Side-chain replacements in a nanobody directed at a cupin domain-containing protein

The target was a cupin domain-containing protein from Pseudomonadota, or possibly one domain of it, with the sequence: MPTVLILDDRYPQGDDVFVAVRVFRLPTEVPGSTHDLKYSLAYVVDGVCVLRFGNEAGKGDHVHRGEAEEPYLFTLLDQLLADFWTAVDDWRK

The starting binder was a nanobody with the sequence: QVQLVESGGGVVQPGRSLRLSCAASGFTLIYFWAGWYRQAPGKQRELVASIVGPFGSTNYADSVKGRFTISRDNSKNTMYLQMNSLKPEDTAVYYCAKLRSTGNGVTPDYWGQGTQVTVSS

Backbone model:
Amino acid sequence: MPTVLILDDRYPQGDDVFVAVRVFRLPTEVPGSTHDLKYSLAYVVDGVCVLRFGNEAGKGDHVHRGEAEEPYLFTLLDQLLADFWTAVDDWRK
Amino acid sequence: QVQLVESGGGVVQPGRSLRLSCAASGFTLIYFWAGWYRQAPGKQRELVASIVGPFGSTNYADSVKGRFTISRDNSKNTMYLQMNSLKPEDTAVYYCAKLRSTGNGVTPDYWGQGTQVTVSS
């Protein structure tokens, strides 16, 4: 069963501001996660990634806010996307 | 700025149908939890239906399951509520809302102005 690309999109949010989302379905569970979706959701402001949701190999599901990192409880893709965009909105405050 | 504009309300007889529309601007509807709430006179606002994400996971209040359908037209950034088999108990002001995730649920972040639905016998 091959790796399947689910989402690979980039959304401009203003001058030098964008969101980048990438999601793959792997043939097996992502190392460090209990599910098979490998993802990177990033909010980049003036060349700096200020917010990232991801589950890189061996790290599990997590959120980076600047230098801070915390665990993320993954449930399903739609919830992940909603959580991410809520966090983007919160950053803009 | 976030803006939500409801339309499609009116006065109908029991058993009839209405379709509500919610035009959204200032955010991309499919990336957020969005939903319909209603408030009957003297009651608190209650969630009627919600929809989230590009895959469109939905949730409905028990009182409307099988009768109401939430949907979206992503090209118009517009959310709909199809209300079939309307009952007098469905009489309320209906609001669309942009919702925010709270980790285990949702809470309204922005509201529309509301549209009146009256089901009179």

The site centred on a helical stretch of the target, from Leu77 to Asp90. It combined the acidic Asp78, Asp83, Asp89 and Asp90 with the hydrophobic Leu77, Leu81 and Trp85, joined by the strand residues Leu7 and Tyr11. The nanobody's first binding loop, CDR1, lay against target Tyr11 and Trp85, CDR2 gathered around Asp78, and CDR3 made mostly polar contacts from Gln79 to Asp90. Residues were numbered sequentially along each chain, without an antibody numbering scheme.

All structures and changes in binding came from computation, and none was measured. Each variant was built on, and compared with, the best design up to that point, called the reference.

Tyr31Phe+Trp33Ala+Gly53Thr ranked better than the starting design and became the reference. In CDR1, Phe31 still packed against target Tyr11 and Trp85 but lacked the hydroxyl that had bonded to Tyr11, while Ala33 gave up the tryptophan's contact with target Gln79. In CDR2, Thr53 formed a hydrogen bond to target Asp78, as the backbone of binder residues 55 to 57 lost its bonds there. Binder Phe55 gained contacts with target Leu7 and Leu81. This comparison alone could not apportion the benefit.

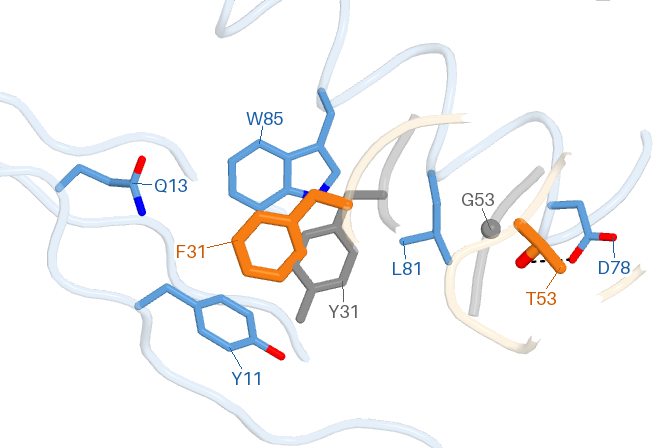
Tyr31Phe and Gly53Thr, with old side chains in gray, new ones in orange, and target residues including Tyr11, Asp78 and Trp85 in blue. The close-ups each come from a single predicted structure, whose polar contacts are dashed; a bond that most other predictions lack is treated as absent in the text.

Phe55Gly+Gly103Arg+Asn104Ser ranked far worse. No reliable binding arrangement was predicted, so only the old contacts could inform an explanation. Phe55 in CDR2 had covered target Leu7, Leu77 and Leu81, whereas the two CDR3 residues had only grazed the helix. Removing the ring from this hydrophobic patch was a plausible cause, although not an isolated one.

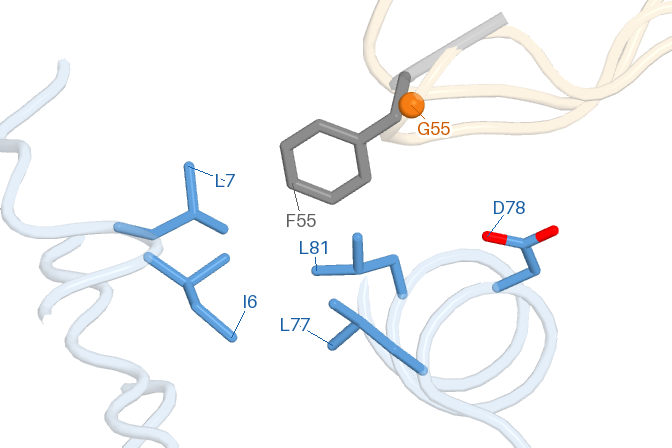
Phe55Gly overlaid on the reference pose, near target Leu7, Leu77 and Leu81.

The pair Ser57Asn+Arg100His also ranked far worse and could not be placed on the target with confidence. Ser57 had hydrogen-bonded to target Asp78, and Arg100 in CDR3 had rested on target Thr86 while forming a salt bridge with Asp90. Histidine, shorter and mostly uncharged, would probably sustain that bridge poorly, but the larger side chain at 57 may also have contributed.

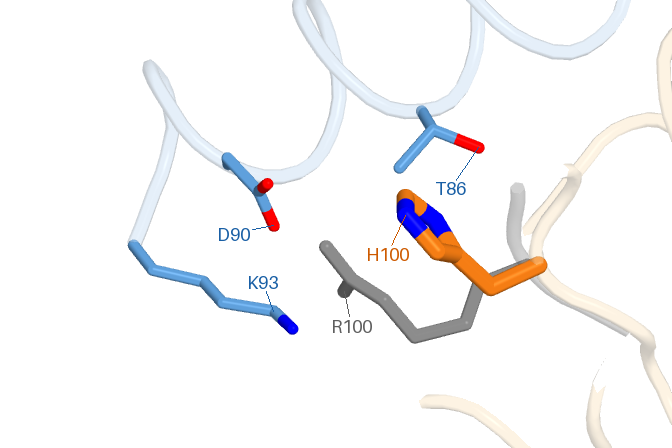
Arg100His overlaid on the reference pose, beside target Thr86, Asp90 and Lys93.

On its own, Asn104Leu ranked far worse than the reference. This CDR3 position exchanged a marginal contact with target Gln79 for an equally faint one with Leu73. The backbone of binder Gly105 lost its hydrogen bond to target Gln79, while the CDR2 backbone regained its bonds to Asp78. These shifts did not explain so large a fall.

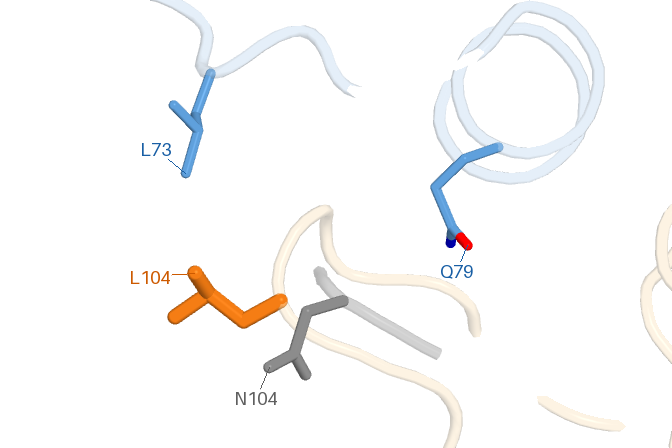
Asn104Leu with target Leu73 and Gln79.

With Phe55Gly+Gly105Ser, the ranking was far worse and the modelled complex uncertain. The ring that had covered the target's leucines was again removed, this time along with the CDR3 glycine whose backbone had bonded to target Gln79. Lost packing, a more constrained loop, or both could have been responsible.

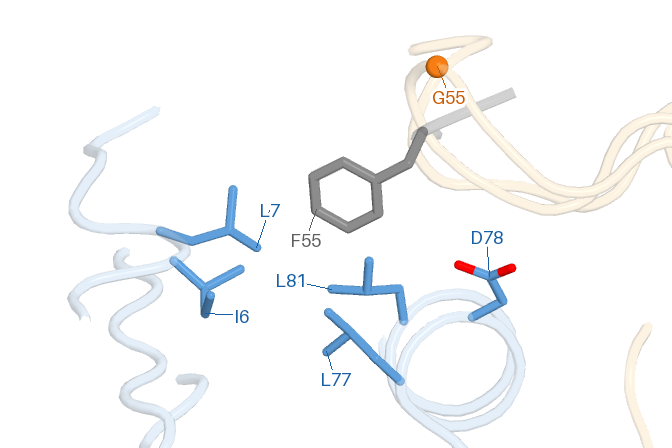
Phe55Gly facing target Leu7, Leu77 and Leu81.

Thr53Pro+Gly105Asp ranked far worse, yielding no dependable structure of the complex. Proline could not supply the threonine's hydrogen bond to target Asp78, and it may have distorted CDR2 by sitting directly before binder Pro54. The aspartate at 105, meanwhile, added a negative charge to a loop that had faced an acidic helix.

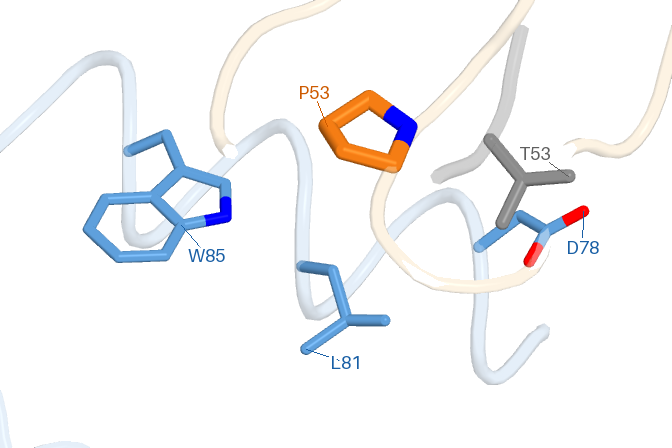
Thr53Pro near target Asp78, Leu81 and Trp85.

Thr53Gly, which restored the starting residue, ranked better and was carried forward. Glycine itself hardly contacted target Asp78, but the backbone of binder Phe55, Gly56 and Ser57 bonded to that aspartate once more. This arrangement apparently outweighed the threonine's hydrogen bond and other lost contacts, including that of Phe55 with target Leu81. The new reference differed from the start only by Tyr31Phe+Trp33Ala, which placed the gain so far with one or both of those replacements.

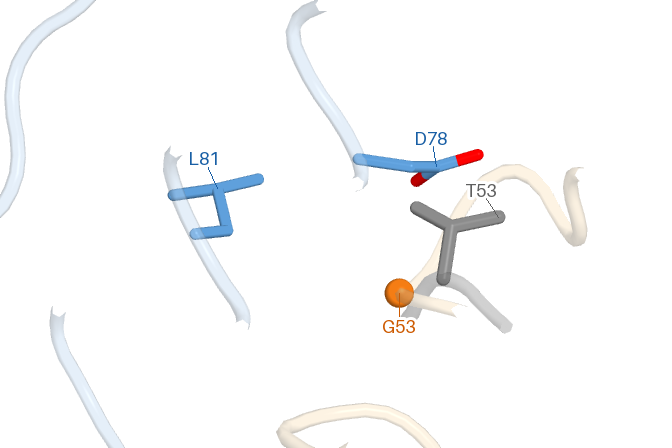
Thr53Gly beside target Asp78 and Leu81.

Against this reference, Phe31Ile+Ser101Asn+Asp109Tyr ranked far worse. Its position on the target was unresolved, and every replacement had altered an existing contact. Phe31 had lain against target Tyr11 and Trp85, Ser101 had hydrogen-bonded to target Gln79, Asp83 and Thr86, and Asp109 had formed a salt bridge with target Lys93. Asparagine may have been too large for the serine's close fit against the helix, though the three effects were inseparable.

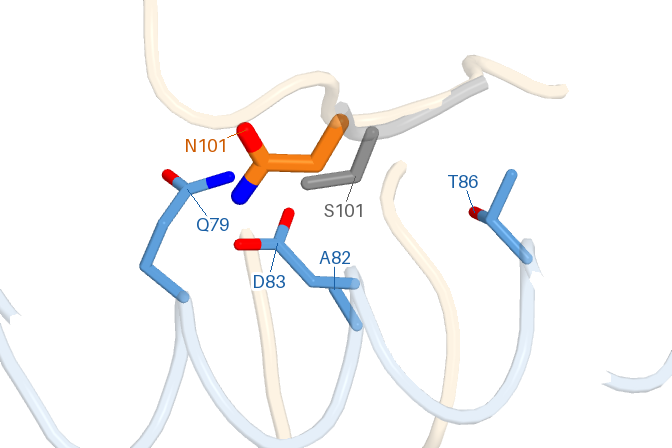
Ser101Asn overlaid on the reference pose, among target Gln79, Ala82, Asp83 and Thr86.

Phe55Tyr added only a hydroxyl group, yet ranked far worse. The tyrosine kept the contact with target Leu77 but lost the packing on Leu7 and Asp78, together with the backbone hydrogen bond to Asp78. Binder Thr102 also lost its backbone bond to target Asp83. The hydrophobic patch seemed to accommodate a polar ring tip poorly.

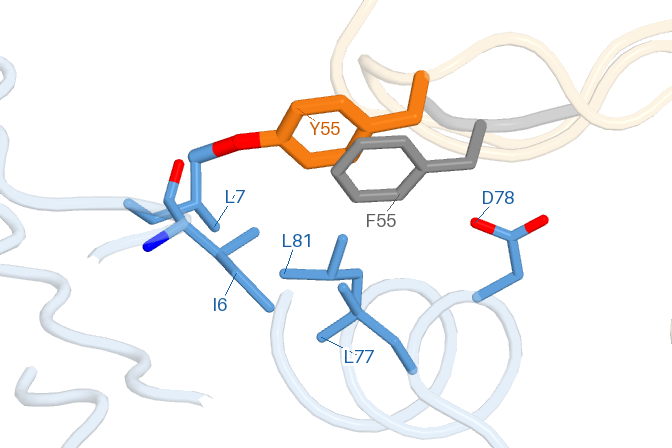
Phe55Tyr with target Leu7, Leu77, Asp78 and Leu81.

Combining Phe31Ile+Ser57Arg gave a far worse ranking and no trustworthy binding geometry. Isoleucine lacked the flat face that Phe31 had presented to target Tyr11 and Trp85. Arginine could in principle complement target Asp78, but its length may have disrupted the short-range hydrogen bonding that Ser57 had provided there.

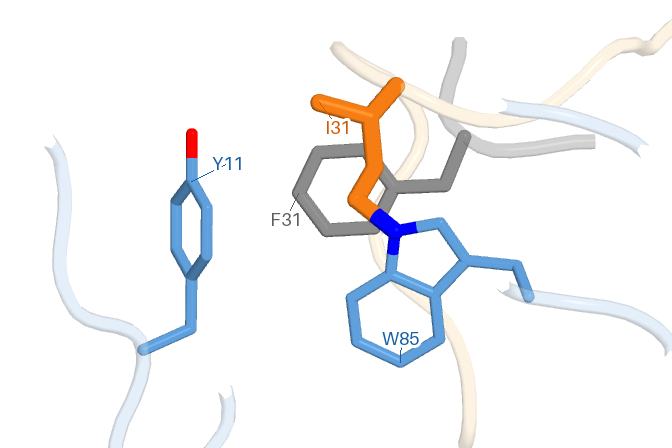
Phe31Ile next to target Tyr11 and Trp85.

Val52Phe+Phe55Arg+Asp109Asn likewise ranked far worse, and its contacts could not be assigned. It enlarged the CDR2 valine that had sat against target Asp78, put a charge where Phe55 had met target Leu7 and Leu77, and neutralized the partner of target Lys93. Any of these could have been costly.

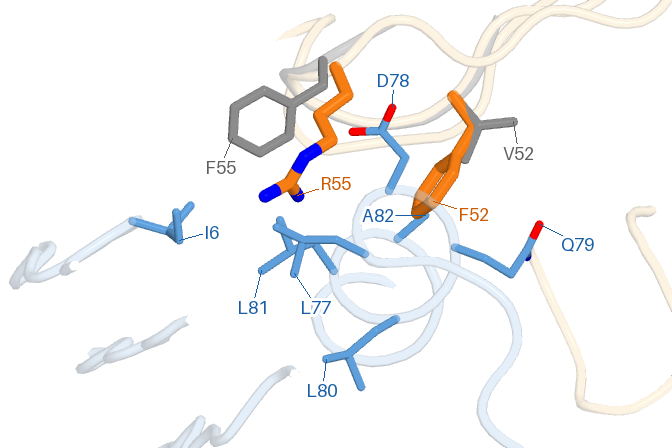
Phe55Arg and Val52Phe overlaid on the reference pose, near target Leu77, Asp78 and Leu81.

The variant Val52Phe+Arg100Ile+Gly103Arg ranked far worse, with no convincing placement. Besides adding bulk near target Asp78, it removed the salt bridge from Arg100 to target Asp90 and replaced a glycine whose backbone had bonded to target Asp83. Supplying an arginine elsewhere in CDR3 evidently did not compensate for the combined changes.

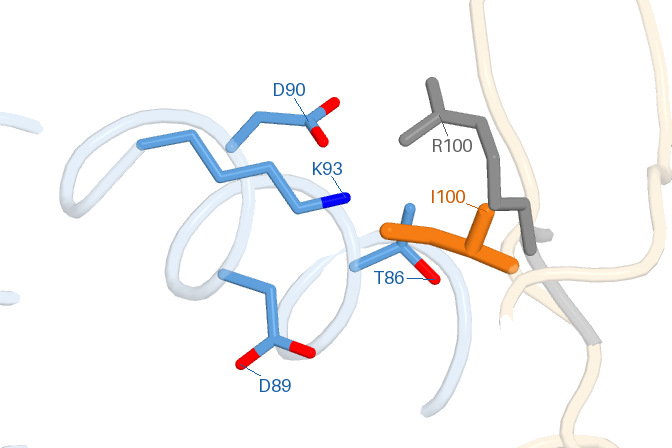
Arg100Ile overlaid on the reference pose, with target Thr86, Asp89, Asp90 and Lys93.

For Phe31Ile+Val52Lys, the ranking was again far worse and the complex poorly defined. A lysine might have paired with target Asp78, but it replaced the compact valine that had packed there. Crowding at that position and the loss of aromatic packing on target Tyr11 and Trp85 were both possible causes.

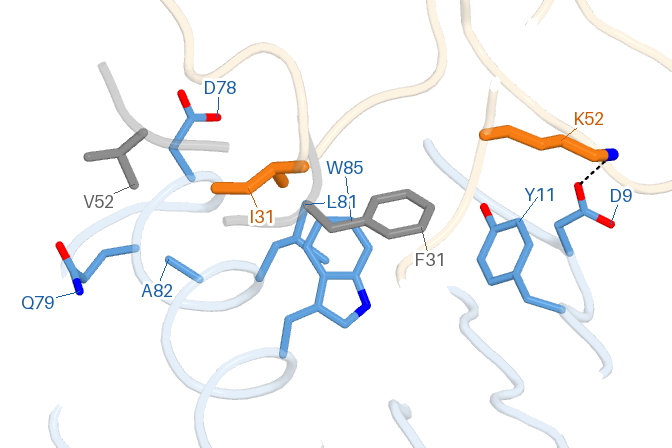
Phe31Ile and Val52Lys with target residues including Tyr11, Asp78 and Trp85.

Phe32Tyr+Ser57Thr ranked better and took over as the reference. In CDR1, Tyr32 preserved the ring's packing on target Trp85 and Asp89 and added a hydrogen bond to Asp89. Thr57 retained the serine's interactions with target Asp78 and, with its extra methyl group, also reached target Leu76. Each replacement thus added a contact while keeping the old ones, so either or both may have produced the gain.

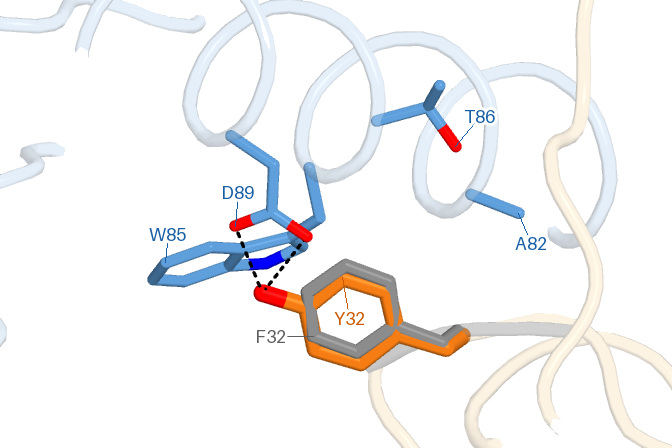
Phe32Tyr beside target Trp85, Thr86 and Asp89.

Phe31Ser+Arg100Gly ranked far worse than the new reference, and no clear binding mode emerged. Serine was too small and polar to reproduce the ring's packing on target Tyr11 and Trp85, while glycine had no side chain to offer target Thr86 or Asp90. The variant probably lost support in CDR1 and CDR3 at once.

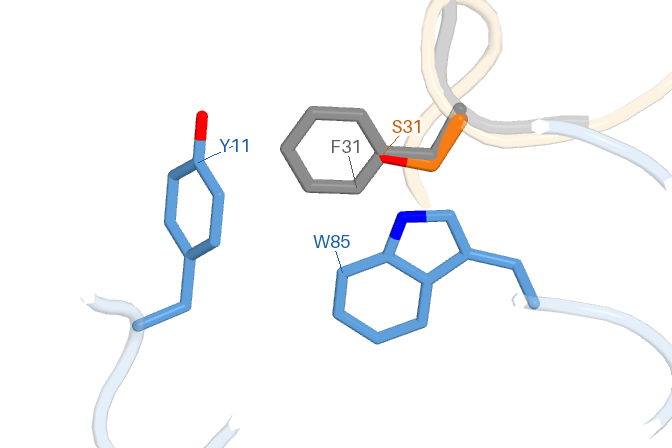
Phe31Ser overlaid on the reference pose, facing target Tyr11 and Trp85.

The single replacement Val52Tyr ranked far worse. Tyrosine still lay against target Asp78, and there were even gains elsewhere: binder Phe55 reached target Ile6 and Leu81, and binder Gly105 bonded to target Gln79. However, binder Thr102 and Gly103 lost their backbone hydrogen bonds to target Asp83. The larger ring may have shifted the nanobody on the helix, a reading consistent with the poor rankings of the combinations that placed phenylalanine or lysine here.

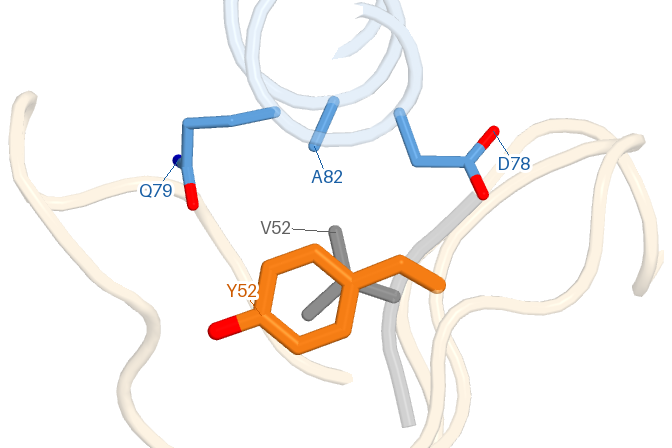
Val52Tyr near target Asp78, Gln79 and Ala82.

Gly105Asp+Asp109Asn ranked far worse and left the nanobody without a reliable orientation. In this reference, the two residues had made only glancing contact with target Gln79 and Lys93, respectively, so direct contacts explained little. An effect on the shape of CDR3 was possible, since glycine permits backbone angles that other residues resist.

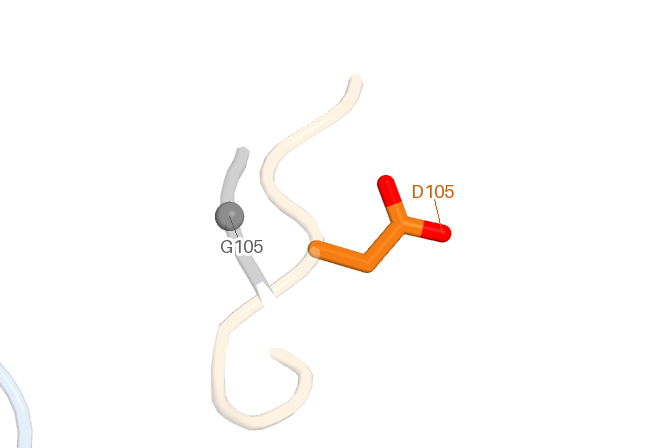
Gly105Asp overlaid on the reference pose, with no target residue near enough to be drawn.

Enlarging a CDR1 ring through Tyr32Trp led to a far worse ranking. Like tyrosine, tryptophan packed on target Trp85 and Asp89 and hydrogen-bonded to Asp89, so the contacts did not account for the difference. The bulkier ring may have made them with less favorable geometry.

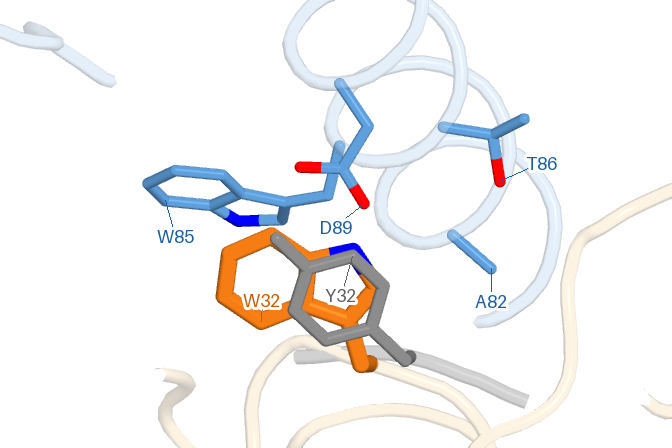
Tyr32Trp beside target Trp85, Thr86 and Asp89.

The best design of the series carried Tyr31Phe+Phe32Tyr+Trp33Ala+Ser57Thr. It ranked far better than the start, and its interface was predicted with confidence. Its sequence was: QVQLVESGGGVVQPGRSLRLSCAASGFTLIFYAAGWYRQAPGKQRELVASIVGPFGTTNYADSVKGRFTISRDNSKNTMYLQMNSLKPEDTAVYYCAKLRSTGNGVTPDYWGQGTQVTVSS

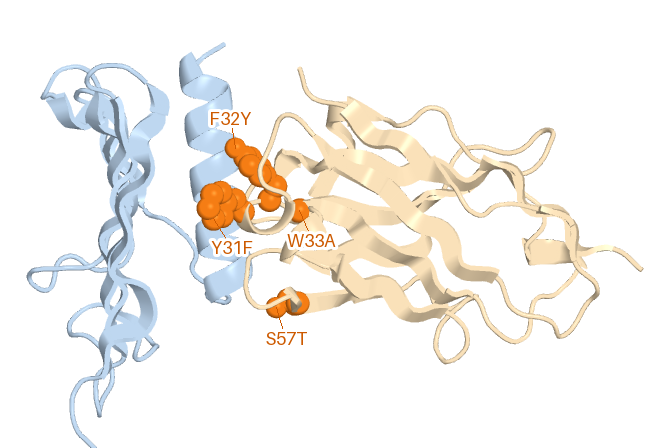
The whole final complex, with the target in pale blue, the binder in pale orange and the side chains that differ from the start as orange spheres.

Taken together, the predictions favored closely sized aromatic rings on the target's hydrophobic surfaces and well-placed hydrogen bond donors at its aspartates. In CDR1, this meant phenylalanine at 31 against target Tyr11 and Trp85, and tyrosine at 32 reaching target Asp89, while alanine sufficed at 33. In CDR2, the preferred arrangement surrounded target Asp78 with a compact Val52, glycine at 53, the backbone of residues 55 to 57, and a small hydroxyl-bearing side chain at 57. Binder Pro54 and Phe55 covered the neighboring target leucines.

In CDR3, the favored design paired Lys98 and Arg100 with target Asp89 and Asp90, respectively, and used Ser101 and the backbone of Thr102 and Gly103 to bond to target Asp83. Support for these positions was less direct, because none was replaced alone. The clearest things to avoid were tyrosine at 52 or 55, tryptophan at 32 and leucine at 104, with a smaller penalty for threonine at 53. Combinations that removed the ring at 31 or 55, the arginine at 100 or a CDR3 glycine were also disfavored. Despite the acidity of the site, no variant that introduced an arginine or lysine improved predicted binding.